# Side-chain swaps in a nanobody against a response regulator

The target is a two-component system response regulator from Burkholderiales, possibly a single domain of it.

Target sequence: MRTLFVEDNAELREQIGELLAEEGLAVVDCDCAEDALRLYTTQRFDLVITDVSLPQMSGIDLARAILRAQPGAWVVFLSGYALGENLSSFGPHVRALLKPFELEQLQALVEAVRASCSLRA

Starting nanobody, numbered sequentially along the chain: QVQLVESGGGLVQAGDSLRLSCAASGRNLRFLLMGWFRQALGKEREFVAVINVIEDSTYYTDSVKGRFTISRDNAKNTVYLQMNSLKPEDTAVYYCARSRRIRNGRYNVESGYDYWGQGTQVTVSS

In silico complex, binder last:
Amino acid sequence: MRTLFVEDNAELREQIGELLAEEGLAVVDCDCAEDALRLYTTQRFDLVITDVSLPQMSGIDLARAILRAQPGAWVVFLSGYALGENLSSFGPHVRALLKPFELEQLQALVEAVRASCSLRA
Amino acid sequence: QVQLVESGGGLVQAGDSLRLSCAASGRNLRFLLMGWFRQALGKEREFVAVINVIEDSTYYTDSVKGRFTISRDNAKNTVYLQMNSLKPEDTAVYYCARSRRIRNGRYNVESGYDYWGQGTQVTVSS
């Protein structure tokens, strides 16, 4: 699965990016939402994982732009606090992980995306 | 665990051609960057060529442009380096390298490789 991962903190971006790759994901990471949106609009991704707190354009702004173009896109928010918004209002495949998260939570999300991609009817 | 194995090196004369191969085995063989590096005696390892899967593009260091061609066969998990018009300056150990990651969304593909082969010697005599 091709994964777009957005995190502005360099150390955390490297650490989480490594975890994603160990789960078998093909990962392109970015340090800002603007670059991520450019990549998303020019390339194909199965999963977007974005920190909420990003410089300039937020992870929420990024998700809204993606979901406007691709309403069924898989988007996972990484947040240090519980989000006040109803995730289902963004789309059917929008999820959140509260940092710090357990590895099992990440694995379950990856498996749900993998199962969805396998259901080609 | 990923293993990369290079083959196809040897001793040739200036102007000759060689084709290097890099076969991958193991788990999770879906790479985003697949490239070649080389290291001449007494020098640091340098970038030669790469396939960027996201861009569906190739990139070459200036000294090999027009002479070397990188390609792949996904069914065999193999990457090739066709080396034409070889020069004595091309003498080096050639390493293949791969990554499942592209860091920072940038197209700087000369660093950040996680998997490396053991290398194959190419020697070009004048």

All structures and binding effects described here are computed predictions, and none has been measured.

## Round 1: Y107W

Swapping Y107 for tryptophan in the nanobody's CDR3 leaves the modelled interface about as good as before. The tyrosine only grazes target L39, and the larger ring finds no lasting partner. Extra aromatic surface seems to offer little here, so the starting design remains the parent.

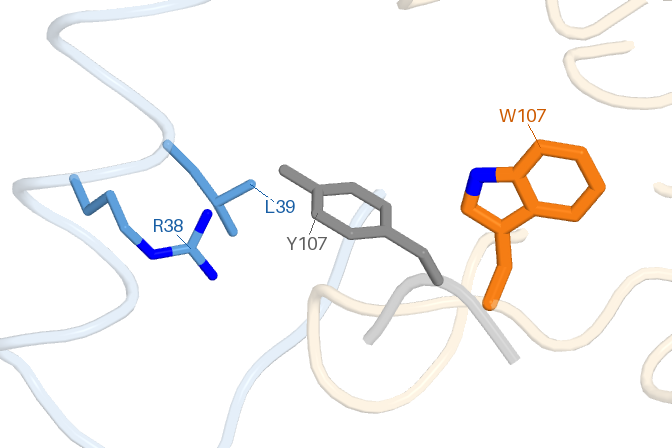
Y107W near target R38 and L39, with the old side chain gray, the new one orange and target residues blue. The close-ups each come from a single predicted structure, whose polar contacts are dashed; the discussion ignores those that don't recur across predictions.

## Round 2: R101S

The CDR3 swap R101S is expected to give a far weaker binder. The arginine forms salt bridges with target E14 and D29 and lies against target G17 and A21. With serine, the nanobody has no reliably predicted placement. A short, neutral side chain presumably cannot bridge the two acids, and the parent keeps R101.

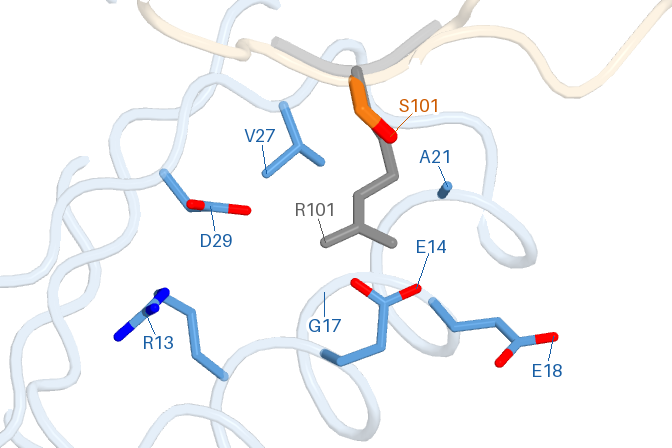
R101S, laid onto the parent's pose, with target R13, E14, G17, E18, A21, V27 and D29.

## Round 3: Y107R

Y107R outperforms the parent in silico by a wide margin and becomes the new parent. Like the tryptophan tried here, arginine makes no persistent target contact, but the rest of CDR3 shifts. Binder R101 gains a hydrogen bond to the backbone of target E14 and packs against target V27 instead of A21, while binder N104 settles against target C30. Backbone hydrogen bonds from binder R100 to target V27 and binder G105 to target D29 disappear.

The benefit therefore looks indirect. Positive charge, which tryptophan does not supply, may suit this acidic face of the target, or arginine may favor a better loop shape.

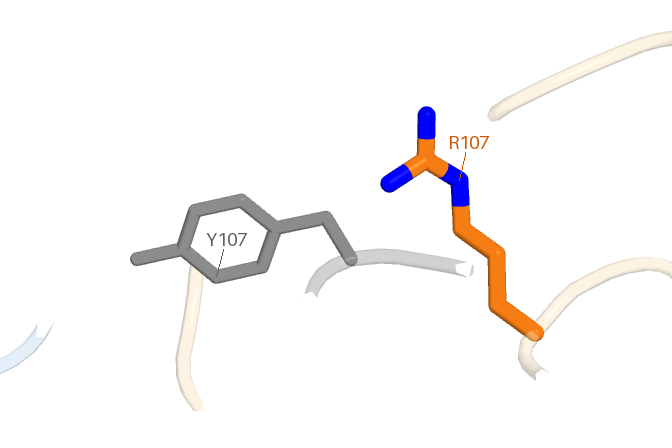
Y107R, with the old binder laid onto the new pose and no target residue close enough to draw.

## Round 4: S111E

With S111E in CDR3, the modelled interface deteriorates. Neither side chain holds a contact with the target. Binder R106 moves away from the like-charged target R13, which should be a relief and does not explain the loss. Added negative charge may be unwelcome near an acidic surface. S111 stays.

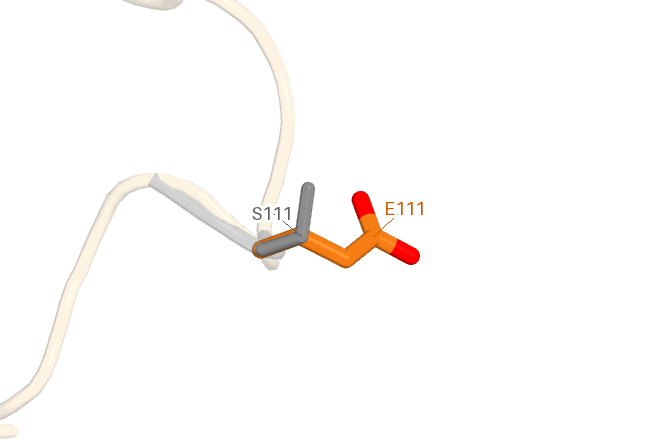
S111E, with no target residue close enough to draw.

## Round 5: N104K

N104K scores far below the parent. This CDR3 asparagine pairs its backbone with that of target D29, rests against target C30 and hydrogen-bonds to target D35. The lysine variant yields no dependable pose. Although lysine could in principle pair with an aspartate, its length may disrupt a spot suited to a compact polar residue. The swap is dropped.

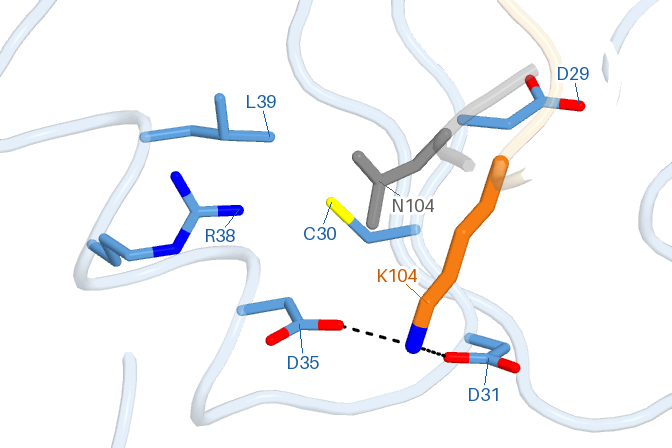
N104K beside target D29, C30, D31, D35, R38 and L39.

## Round 6: S99A

S99A, at the base of CDR3, underperforms in silico and is not kept. Neither residue engages the target steadily, and binder L32 even gains packing against target V27. The contacts do not account for the decline, though the serine hydroxyl may help support the loop.

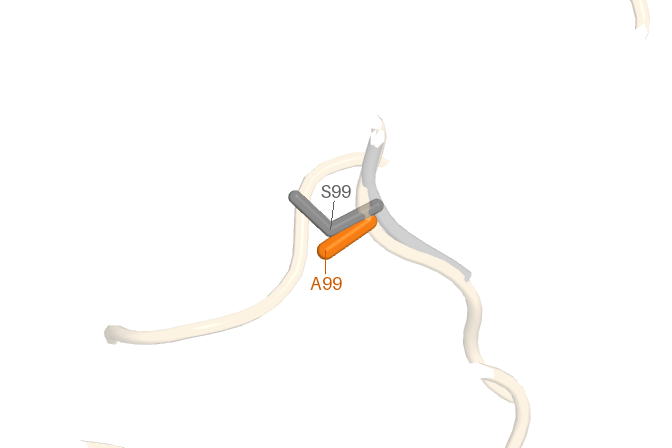
S99A, with no target residue near enough to be shown.

## Round 7: L32I

The CDR1 swap L32I is expected to make a much weaker binder. Both isomers pack against target A26. Elsewhere, binder I54 gains a backbone hydrogen bond to target R2, binder N104 loses its packing on target C30, and binder R106 leaves target R13. Isoleucine branches closer to the backbone than leucine does, which could disturb how the neighboring loops sit. The parent retains L32.

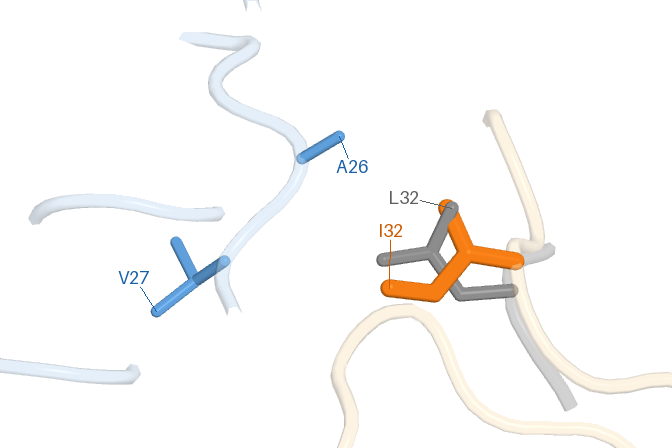
L32I next to target A26 and V27.

## Round 8: R101Y

The modelled interface deteriorates sharply with R101Y. In the parent, R101 bridges target E14 and D29, hydrogen-bonds to the E14 backbone and packs against target E14, G17 and V27. With tyrosine, no trustworthy pose emerges. Its failure alongside serine suggests that bulk and a hydroxyl cannot replace a long, positively charged side chain. R101 stays.

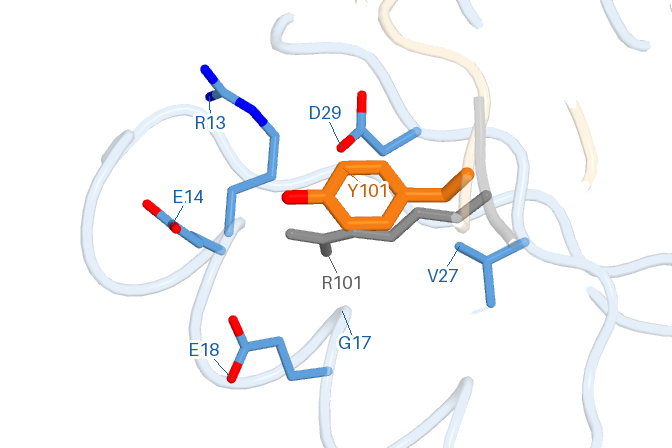
R101Y among target R13, E14, G17, E18, V27 and D29.

## Round 9: I54N

I54N, in CDR2, falls far short of the parent in silico. Isoleucine packs against target R2, V28 and Q43, whereas asparagine offers only a hydrogen bond to Q43. Binder R101 also loses its bond to the target E14 backbone and its packing on target V27, and binder R106 parts from target R13. A polar contact appears to be a poor trade for nonpolar packing here, and the swap is discarded.

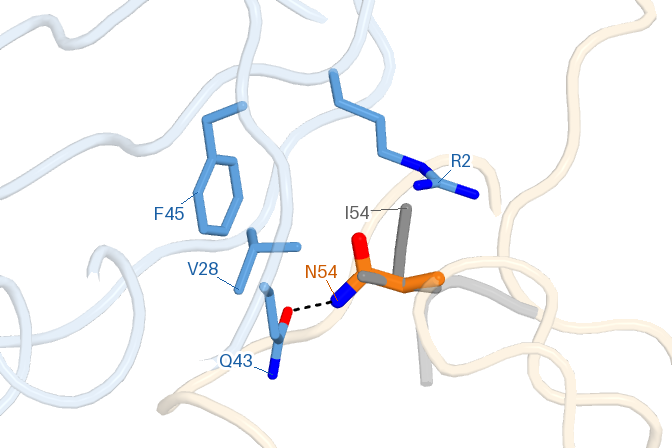
I54N with target R2, V28, Q43 and F45.

## Round 10: E55W

E55W, also in CDR2, scores well below the parent, a large drop. The glutamate merely brushes target Q43, while tryptophan packs against target V28, Q43 and F45. However, binder I54 loses target V28 and binder N104 loses target C30. The large ring may win its contacts by displacing more useful ones, so E55 is retained.

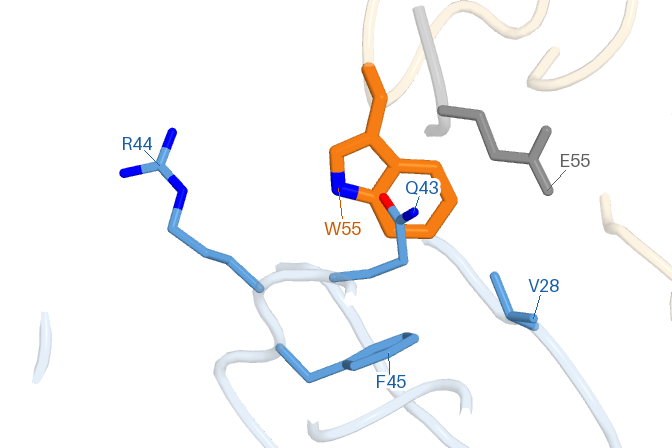
E55W beside target V28, Q43, R44 and F45.

## Round 11: I54L

I54L is expected to be a stronger binder and takes over as the parent, with Y107R still in place. Leucine keeps the packing against target R2 and makes a backbone hydrogen bond to it, while giving up contact with target V28 and Q43.

Taken with the asparagine result, this suggests that position 54 needs a nonpolar side chain, and that leucine's shape sits better against R2. The hydrogen bond alone is no guarantee, since it also appears with L32I.

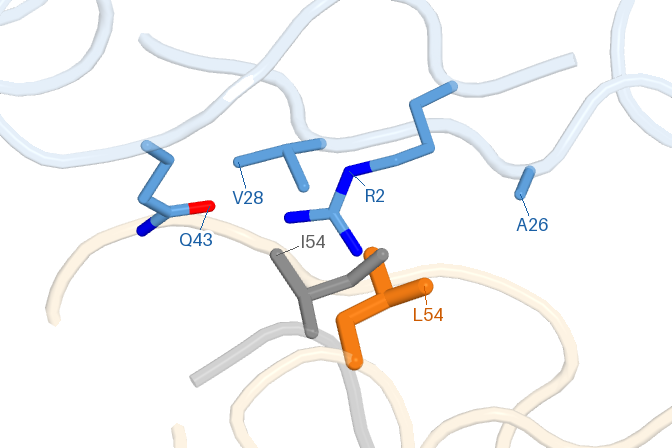
I54L near target R2, A26, V28 and Q43.

## Round 12: R27M

The CDR1 swap R27M scores below the new parent and is set aside. Neither arginine nor methionine has a stable target contact, so direct interactions give no explanation. Removing a positive charge may weaken longer-range attraction to the acidic target.

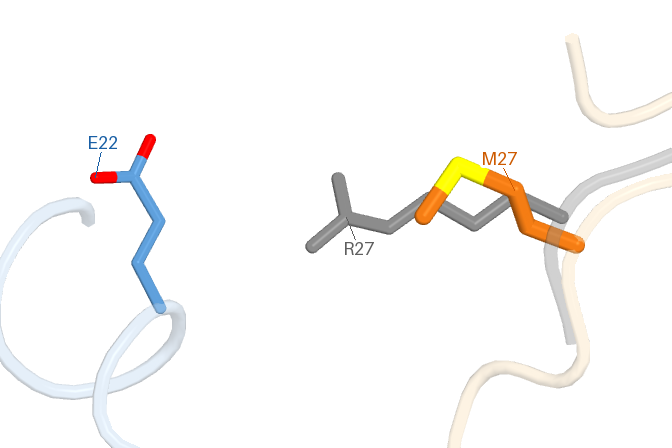
R27M near target E22.

## Round 13: R101P

R101P underperforms severely in silico. The arginine's salt bridges to target E14 and D29 are beyond a proline, and the variant cannot be placed with confidence. Proline also constrains the backbone next to binder I102, which pairs with a target strand. That may add to the damage, although the other replacements fail without it. The parent is unchanged.

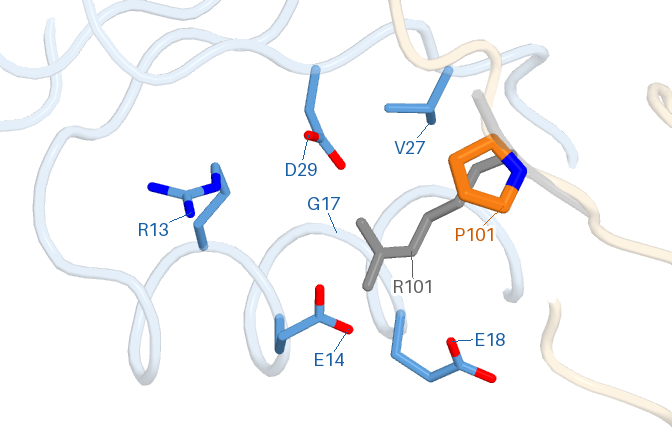
R101P, laid onto the parent's pose, with target R13, E14, G17, E18, V27 and D29.

## Round 14: R101Q

A far weaker binder is predicted for R101Q, which is not carried forward. Glutamine is fairly long and can donate hydrogen bonds, yet it too leaves the pose unresolved. Every replacement tried at 101 is uncharged, so the likeliest common cause is the loss of arginine's charge and reach between target E14 and D29.

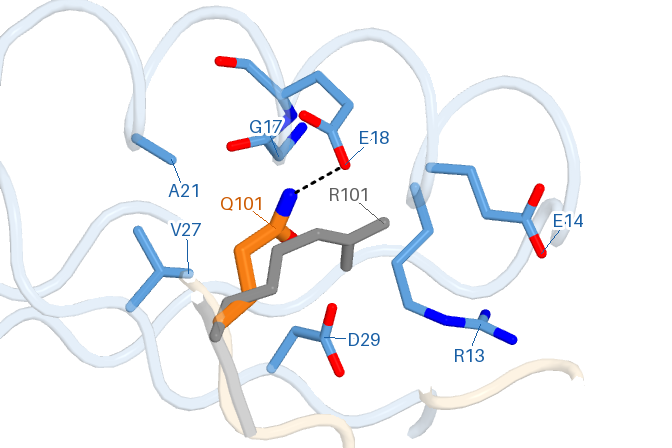
R101Q among target R13, E14, G17, E18, A21, V27 and D29.

## Round 15: R103K

R103K, in CDR3, makes the modelled interface worse. Lysine preserves the salt bridge to target E14 and adds packing against it, while binder R106 moves away from target R13. These contacts do not explain the drop. Arginine's broad, flat guanidinium group may hold the carboxylate better than lysine's single amine, and R103 stays.

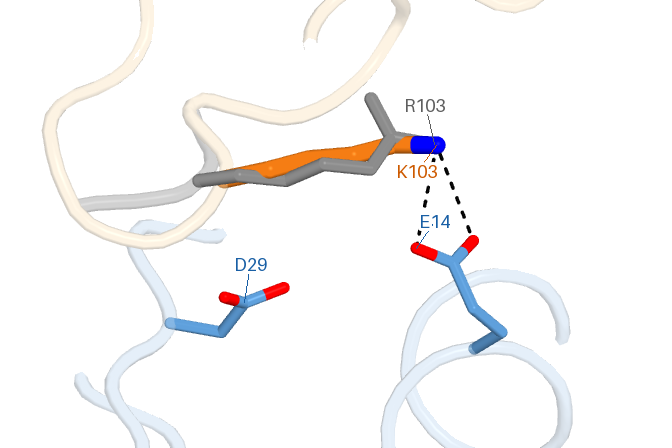
R103K with target E14 and D29.

## The final design

The best design carries Y107R and I54L. It is expected to be a far stronger binder than the starting nanobody, and its interface is predicted with confidence.

Final sequence: QVQLVESGGGLVQAGDSLRLSCAASGRNLRFLLMGWFRQALGKEREFVAVINVLEDSTYYTDSVKGRFTISRDNAKNTVYLQMNSLKPEDTAVYYCARSRRIRNGRRNVESGYDYWGQGTQVTVSS

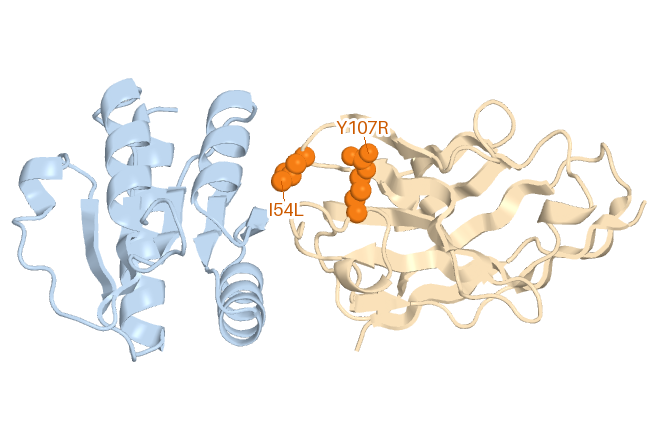
The final complex, with the target pale blue, the binder pale orange and the side chains that differ from the start as orange spheres.

## What this target wants from a binder

The predictions favor an arginine-rich CDR3 facing the target's acids. Binder R101 is central, linking target E14 on a helix to D29 on a strand. Binder R103 also pairs with target E14, and binder R100 with target E18 and E22. Arginine is preferred at binder position 107 too, despite having no steady contact.

The same loop pairs backbone to backbone with the target strand, using I102 against target V27 and D29 and N104 against D29. The compact asparagine also packs against target C30 and L39. Outside CDR3, the models favor leucine at binder position 32, against target A26, and at 54, against target R2, with binder E55 hydrogen-bonding to target Q43.

The swaps to avoid, by these predictions, are uncharged residues at binder position 101, lysine at 103 or 104, isoleucine at 32, asparagine at 54 and tryptophan at 55. Even away from direct contact, the models prefer to keep binder R27, S99 and S111. Positive charge appears to help only where the side chain also fits, and extra contacts do not by themselves make a better design.